# Designing a nanobody against a Micrococcales nucleotidyltransferase family protein

Target: MTGISYDPERLREIGERYGVARLDVFGSASRGDGHSESDIDLLYEFKPGTRLGFAFFALEDELTELFGRPVDLVARDSVNEYIRPQVVLDARPLYAA

Starting nanobody (numbered sequentially, not by an antibody scheme): QVQLVESGGGLVQAGDSLRLSCAASGRTSSIKYMAWFRQAPGKEREFVAAISRSGRSAYYADSVRGRFTISKDNAKNTVNLRMNSLKSEDTAIYYCAAATEDRSDNDDWNEGYDYWGQGTQVTVSS

A model of the two together, with the target as the first chain:
């Protein structure tokens, strides 16, 4: 993780509250070529049995506050298969339950 | 008060793509979340996809994930649903819905929408 400043303890609290199993950063932020105004692209996975509904959008808001930058939440299995190999290569672990 | 109008439905063949649009008018600044639903004959209406106010994050039902993409044009107050690799199971009336209140304590995508469009028919022939 390069170029992203955040409080790791608060990330842990957010991940637990929303039932997050995993977050990986990808795209420009994972390679360190983003700037302070760049979006942070996160691949997400929830723990089995997690039901968020609208709380999914509250998760986006809390992560945006945590990183001080806009956050895009992307489901791992919604990535287009033709660009998925590059996303996997760029992806770096951020959080695991 | 908000008005939602869907467009773009039609008859297509399996494997085709189709793009639905939902134009919002009225007090659109009050909208917090927008979603697409669908209802096939004889079935209950089901959630398809939802998008945040900013348009940055989207969530999809398992049955459409990887094939459908929801997006938002804030300048035009329009939410789009691009549907690729259509299947006969996708045949339904598609509805746009909007929620104007904070629903962060609601764990069910099917509740909490204040406004609904009239629907647009999508028919996928095999």
């Amino acid at each position: 993780m390069t170029g992203i400043s955040y409080d790791p303890e608060r990330l842990r609290e957010i991940g637990e509250r929303y039932g997050v199993a995993r977050l990986d950063v990808f795209g420009s932020a994972s390679r360190g070529d983003g700037h302070s105004e760049s979006d942070i692209d996160l691949l997400y996975e929830f723990k089995p049995g997690t039901r968020l509904g609208f709380a999914f959008f509250a998760l986006e808001d809390e992560l945006t506050e945590l990183f001080g930058r806009p956050v895009d939440l992307v489901a791992r299995d919604s990535v287009n298969e033709y660009i998925r190999p590059q996303v996997v290569l760029d992806a770096r672990p951020l959080y695991a339950a | 008060q908000v008005q939602l109008v869907e467009s773009g439905g039609g008859l297509v063949q399996a494997g085709d793509s189709l793009r639905l649009s939902c134009a919002a008018s009225g007090r659109t600044s009050s909208i917090k979340y927008m979603a697409w639903f669908r209802q096939a004959p004889g079935k209950e209406r089901e959630f398809v996809a939802a998008i945040s106010r900013s348009g940055r994050s989207a969530y999809y039902a398992d049955s459409v994930r990887g094939r459908f993409t929801i997006s938002k044009d804030n300048a035009k107050n329009t939410v789009n649903l691009r549907m690729n690799s259509l299947k006969s199971e996708d045949t339904a009336i598609y509805y746009c819905a909007a929620a104007t209140e904070d629903r962060s304590d609601n764990d069910d995508w099917n509740e909490g929408y204040d406004y609904w469009g009239q629907g647009t028919q999508v028919t996928v022939s095999s």

Every structure and binding effect described here is a computational prediction, not a measurement.

## Y59->V/D107->S/W109->F

What do smaller side chains in CDR2 and CDR3 do? Computed binding goes down, and the starting design remains the incumbent. Binder Y59 lies against target F56, W109 covers target G53, F54, F56 and F57, and D107 is peripheral. The mutant cannot be placed reliably, plausibly because it sacrifices aromatic surface facing a hydrophobic patch.

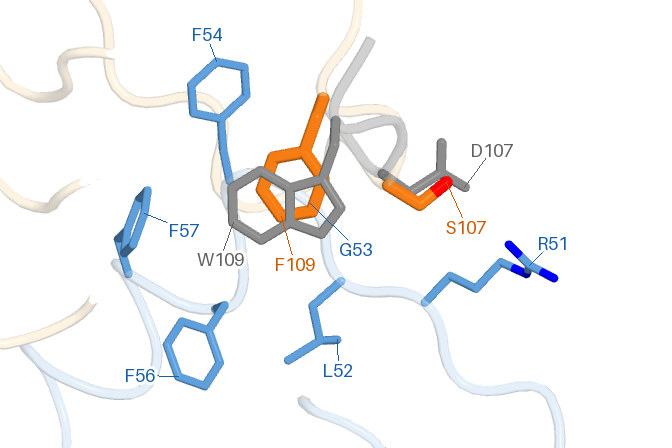
W109->F and D107->S near target G53, F54, F56 and F57, with old side chains gray, new ones orange and target residues blue. Only one of the repeated predictions is pictured each time, with dashes for its possible hydrogen bonds; only those that persist from model to model count as bonds in the text.

## A58->L/D108->E/Y113->M

How does the binder take a larger residue 58 in CDR2 alongside these CDR3 changes? The mutant is a poorer predicted binder. Its A58 and D108 only graze the target beforehand, while Y113 rests on target F54. Losing that ring may matter, but the mutant's position is too uncertain to tell.

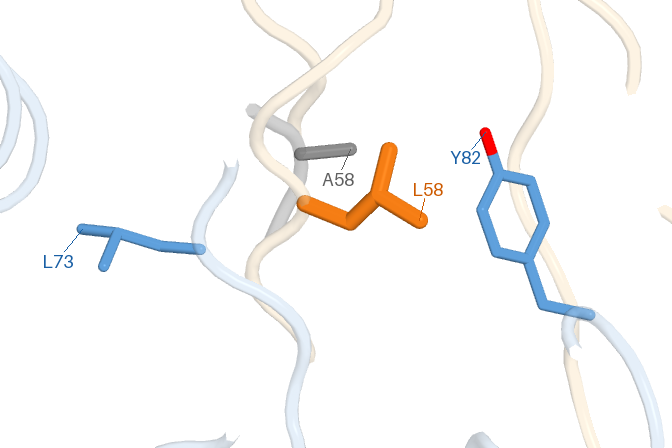
A58->L beside target L73 and Y82.

## Y33->T/Y113->W

What if a CDR1 ring is removed while a CDR3 ring grows? The modelled interface improves, making this mutant the incumbent. Binder T33 still meets target F54 and F57, and W113 offers F54 a broader ring than tyrosine did. In CDR2, A58 gains a backbone hydrogen bond with target L73, and Y59 reaches target Y44. Either mutation could be responsible.

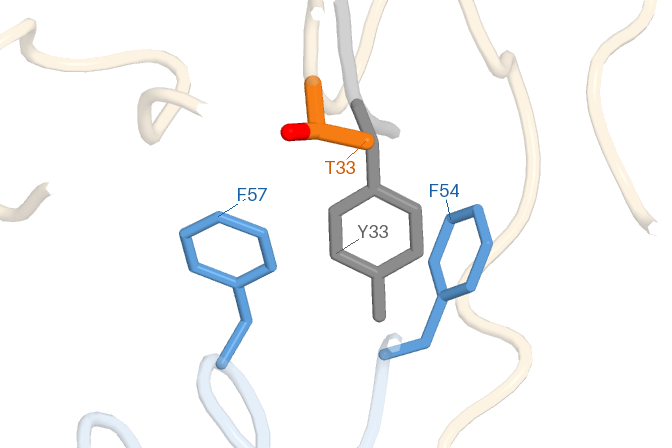
Y33->T next to target F54 and F57.

## T33->I/S52->Y/R56->N

What follows from adding bulk in CDR1 and CDR2 while removing a charge? Computed binding goes down sharply. Binder I33 and Y52 touch the same phenylalanines as their predecessors. N56 hydrogen-bonds to target D72 but lacks the arginine's salt bridge to target D39. The lost charge or crowding near target F57 could explain the drop.

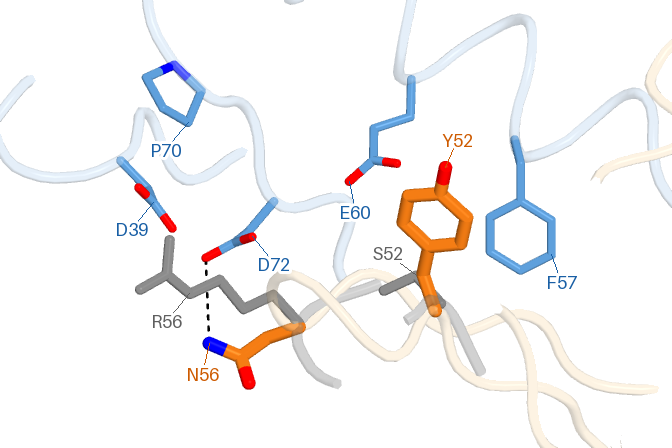
R56->N and S52->Y among target D39, F57, E60, P70 and D72.

## Y59->H/D108->E

Can histidine replace CDR2's tyrosine while a CDR3 acid lengthens? The pair is computed to be strongly unfavorable, with no dependable binding arrangement. Binder Y59 nestles among target Y44, F46 and F56, which probably suit a smaller, more polar ring less well. D108 hardly meets the target, though D108->E appears in both this and an earlier losing mutant.

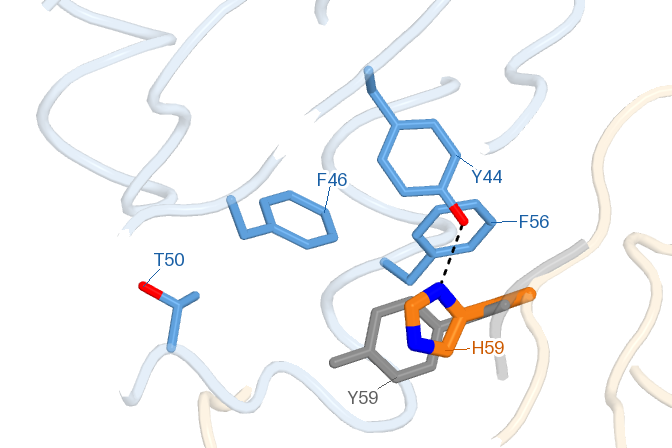
Y59->H near target Y44, F46, T50 and F56.

## A50->L/S104->T

What does extra hydrocarbon in CDR2 and CDR3 bring? Computed binding is essentially unchanged, and the incumbent stays. Binder L50 adds target F56 to alanine's contact with F57, and T104 settles against target A58. Meanwhile binder S52 loses target F57 and W109 loses target F54, so gains and losses may cancel.

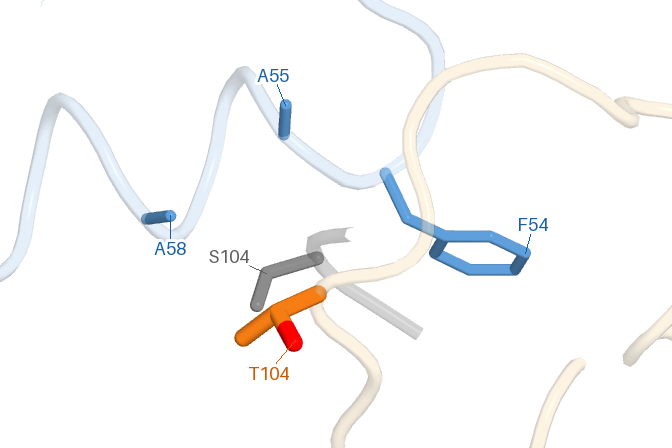
S104->T beside target F54, A55 and A58.

## A50->G/S52->G

What happens when these CDR2 side chains are removed? The modelled interface deteriorates badly. Binder A50 and S52 both sit against target F57, which the glycines scarcely reach. Binder Y59 also loses target Y44, and W109 loses target F56. Even small side chains appear to fill useful space, and glycine may loosen the backbone.

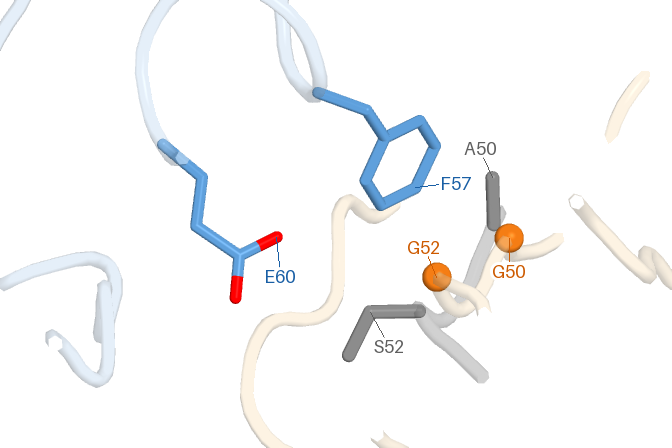
S52->G and A50->G near target F57 and E60.

## R56->Y/D102->S/D107->E

How does rearranging charges in CDR2 and CDR3 play out? Computed binding goes down. Binder S102 removes an acid lying near target D61, and E107 remains peripheral. Y56 keeps contact with target D72 but gives up the salt bridge to target D39, a loss that may outweigh the relieved repulsion.

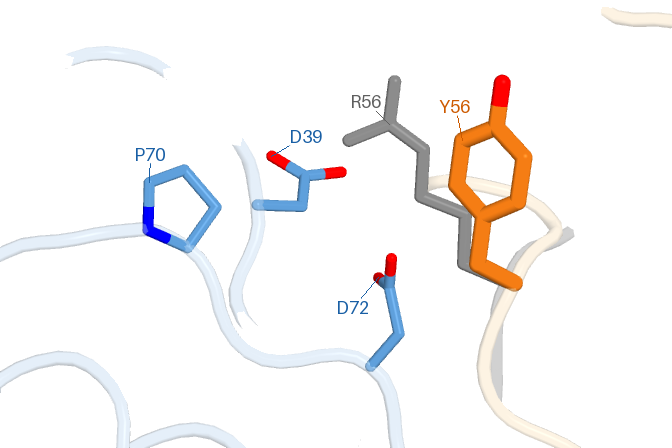
R56->Y near target D39, P70 and D72.

## A58->W/D107->T

What comes of a tryptophan in CDR2 and a neutral residue 107 in CDR3? The mutant is a much poorer predicted binder. Binder W58 reaches target V74 and keeps its backbone hydrogen bond to Y44, but loses the one to L73. T107 remains marginal. The large ring may disturb the backbone's fit against the target strand, despite new contacts elsewhere.

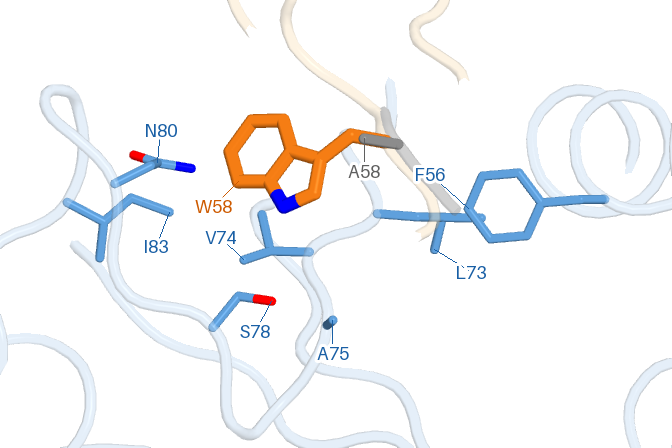
A58->W among target F56, L73, V74, A75 and S78.

## S57->D/N106->D

What does adding an acid to both CDR2 and CDR3 do? Computed binding goes down steeply, and no trustworthy complex emerges. Binder S57 hydrogen-bonds to target E60 and the L73 backbone, while N106 pairs its backbone with target F54. Aspartate at 57 would probably repel E60, and a charge at 106 seems ill suited to a phenylalanine neighbor.

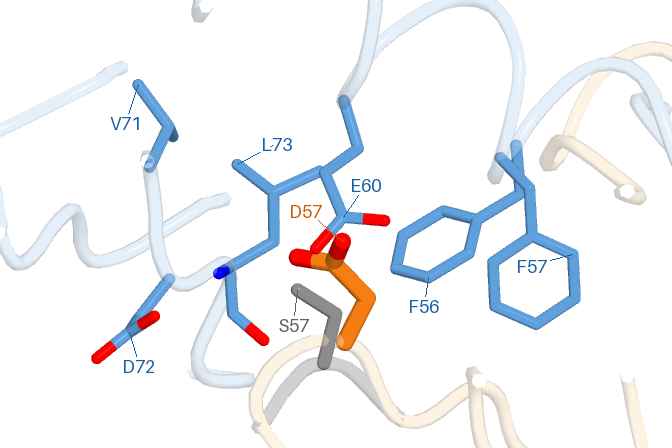
S57->D laid onto the earlier design's pose, near target F56, E60, D72 and L73.

## S57->K/W113->F

And a positive charge at 57, with a smaller CDR3 ring? This is computed to be highly unfavorable, again without a reliable placement. Lysine could complement target E60, but binder S57 fits closely against target F56 and L73, perhaps leaving no room for a long chain. F113 also offers target F54 less surface.

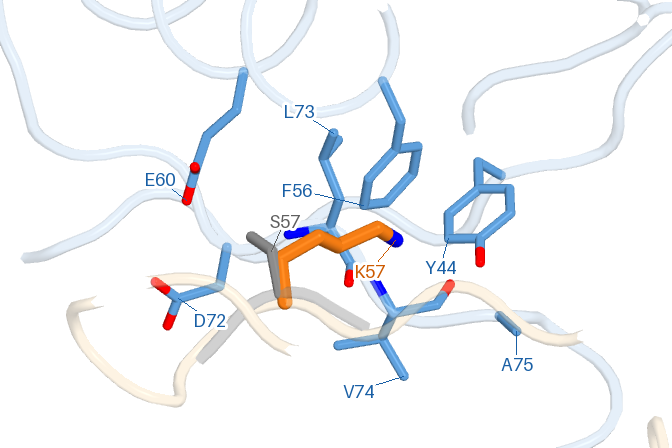
S57->K laid onto the earlier design's pose, near target Y44, F56, E60 and L73.

## S52->T/S104->T/N106->S

How do conservative polar swaps in CDR2 and CDR3 fare? The modelled interface deteriorates. Binder T52 adds contact with target E60, T104 meets target A58, and S106 touches target F54 and adds a backbone hydrogen bond to A55. However, binder A58 loses its backbone bond with target L73, which may matter more than these additions.

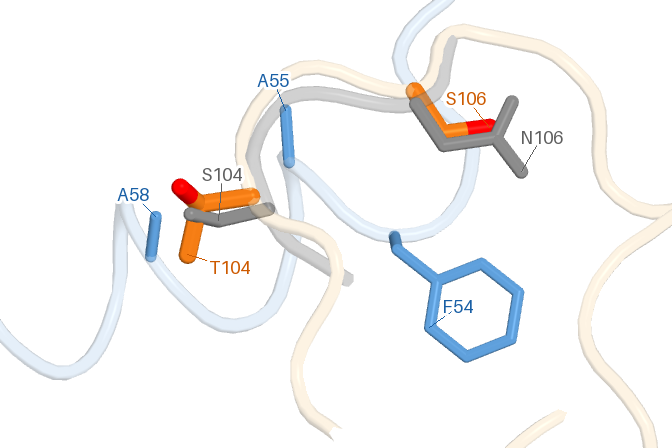
N106->S and S104->T beside target F54, A55 and A58.

## S54->K/N106->L

What about lysine in CDR2 and leucine in CDR3? Computed binding goes up, and this mutant becomes the incumbent. Binder L106 keeps the backbone bond with target F54, adds one to A55 and lies against the F54 ring. Serine made similar contacts in a losing mutant, so leucine's hydrophobicity may count. Like the serine it replaces, binder K54 has no lasting partner, though its charge could suit the acidic surface. Binder D102 also no longer sits close to target D61.

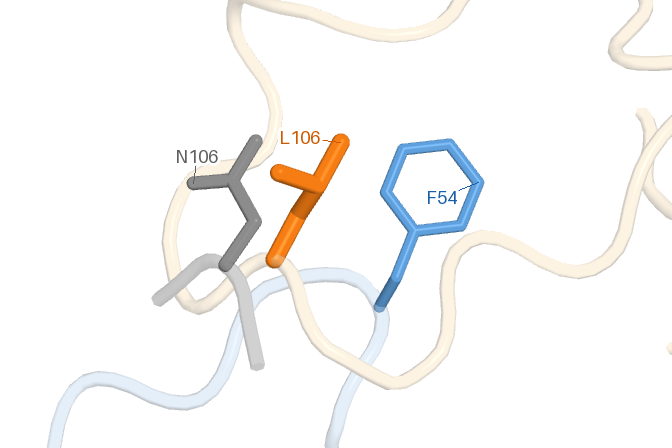
N106->L against target F54.

## S104->Q/W113->Y

What if CDR3 gains a glutamine and regains its original tyrosine? The mutant is a poorer predicted binder. Binder Q104 keeps contact with target A58, reaches F57 and hydrogen-bonds to D61, while Y113 still meets target F54. The contacts do not explain the decline, though it fits a preference for tryptophan at 113.

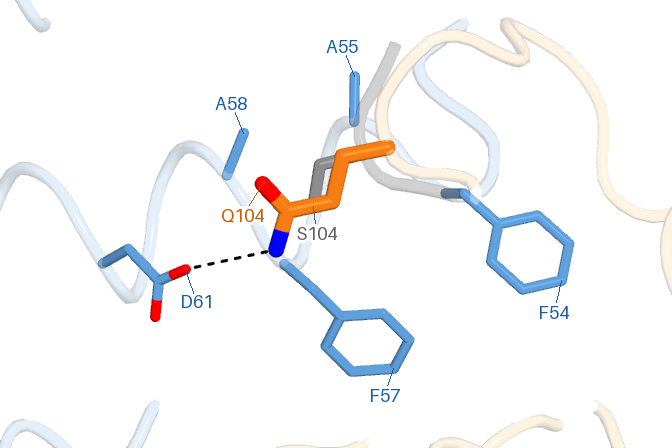
S104->Q among target F54, A55, F57, A58 and D61.

## T33->Y/G55->S/R103->N

What results from restoring CDR1's tyrosine while changing CDR2 and CDR3? The modelled interface improves, giving a new incumbent. Binder Y33 retains contact with target F54 and F57, and N103 with F54. S55 hydrogen-bonds to target E60, where glycine had no steady contact. Binder K54 now forms a salt bridge with target D61, and R56 gains a backbone hydrogen bond to D72, although binder D102 again approaches D61. This polar network may explain the gain, but no mutation is isolated.

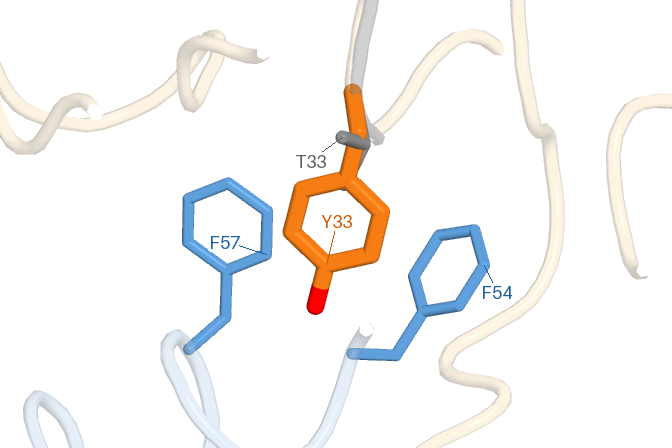
T33->Y next to target F54 and F57.

## S55->L/D107->V/G112->A

What is the effect of more hydrophobic residues in CDR2 and CDR3? Computed binding goes down. Binder L55 touches target F57, E60 and D61 but cannot make serine's hydrogen bond to E60. R56 trades its salt bridges with target D41 and D72 for one with D39. Since V107 and A112 only skim the target, the altered CDR2 network is the likelier cause.

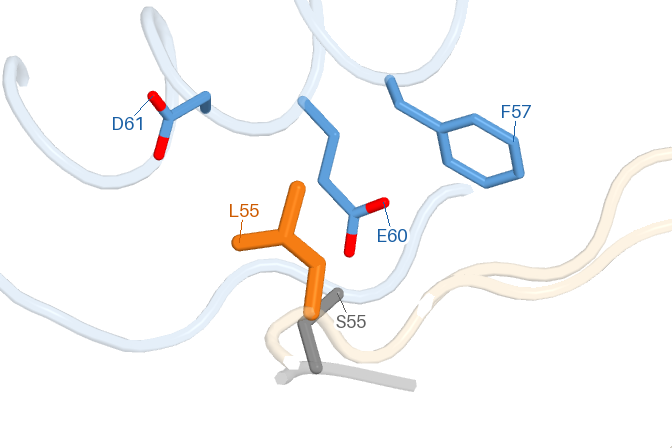
S55->L near target F57, E60 and D61, with the old binder laid onto the new pose.

## S55->D/S104->G

How does an acid at CDR2's position 55 fare with a glycine in CDR3? The modelled interface deteriorates severely. Binder D55 replaces the hydrogen bond to target E60 with like charges in contact, while residue 104 stays peripheral. Binder R56 loses its salt bridge to target D41, A58 its backbone bond with L73, and framework Y60 its contact with A75. Repulsion plausibly displaces the loop.

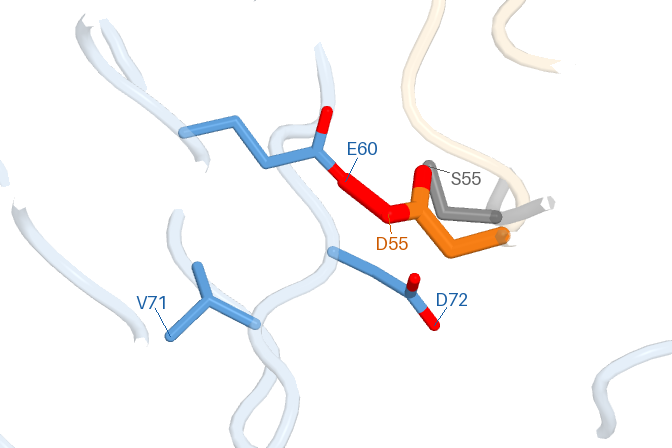
S55->D near target E60, V71 and D72.

## S52->A/Y59->E

What if CDR2 loses a hydroxyl and swaps a ring for an acid? The pair is computed to be unfavorable. Binder A52 still meets target F57. E59 keeps target Y44 and F56, even hydrogen-bonding to Y44, but loses F46, and binder K54's salt bridge with target D61 disappears. A carboxylate seems a weak substitute for tyrosine in this aromatic cluster.

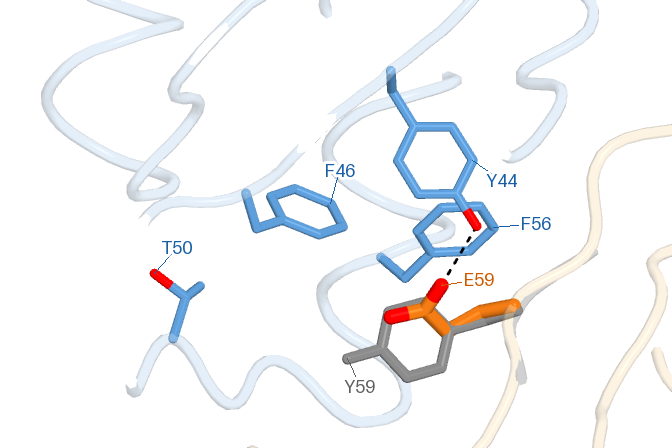
Y59->E among target Y44, F46, T50 and F56.

## S57->D/S104->T

What does aspartate at CDR2's position 57 do when paired with a CDR3 threonine? Computed binding goes far down. Binder D57 keeps its hydrogen bond to the target L73 backbone but lies close to acidic E60 and D72. Binder S55 loses its bond to target E60, and A58 its bond with L73. T104 meets target A58, as it did in an earlier neutral mutant, so repulsion at 57 is the stronger suspect.

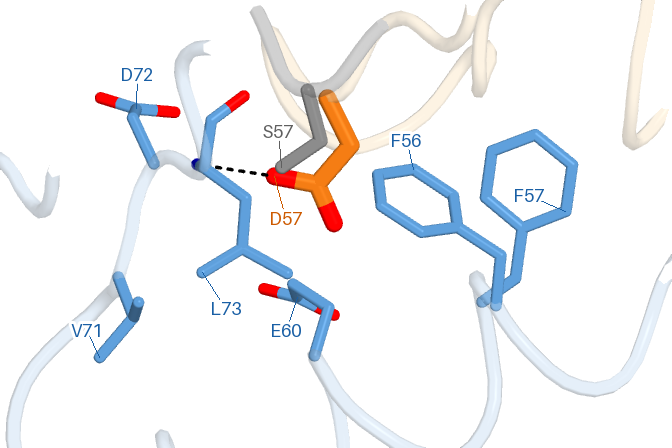
S57->D among target F56, F57, E60, D72 and L73.

## What the predictions favor

The best design is the incumbent produced by T33->Y/G55->S/R103->N: QVQLVESGGGLVQAGDSLRLSCAASGRTSSIKYMAWFRQAPGKEREFVAAISRKSRSAYYADSVRGRFTISKDNAKNTVNLRMNSLKSEDTAIYYCAAATEDNSDLDDWNEGWDYWGQGTQVTVSS

It differs from the start by S54->K/G55->S/R103->N/N106->L/Y113->W. It is a far better predicted binder, with a confidently modelled interface.

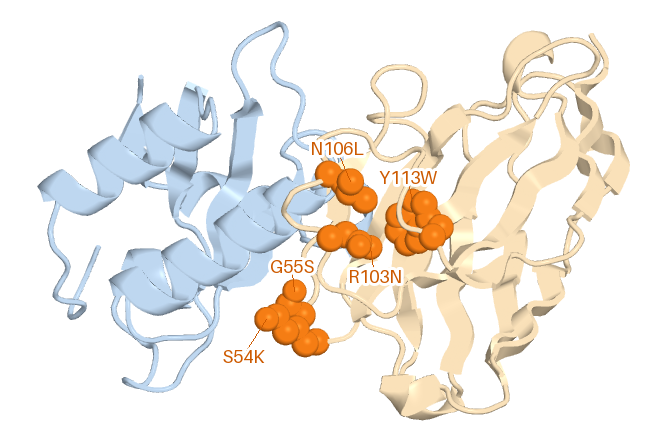
The whole final complex, with the target pale blue, the binder pale orange and side chains differing from the start as orange spheres.

Because mutations always came in groups, preferences at single positions are inferences. The predictions favor hydrophobic cover for the target helix bearing F54, F56 and F57, supplied by binder L106, W109 and W113, with A50 and S52 filling space beside F57. Both tyrosine and threonine at binder 33 appear in improved designs. Binder Y59 suits the aromatic cluster of target Y44, F46 and F56.

The target's acids call for positive charges and small hydrogen-bond donors: binder K54 for D61, R56 for D41 and D72, and S55 and S57 for E60. A small residue at binder 58 appears to help its backbone pair with target L73. Framework contacts, including binder R65's salt bridge to target D77, extend the interface.

The predictions argue against acids at binder 55 and 57, long or bulky side chains at 57 and 58, glycines at 50 and 52, and giving up R56, Y59 or the tryptophans. New contacts seem to be worth little when they cost CDR2 its existing hydrogen bonds and salt bridges.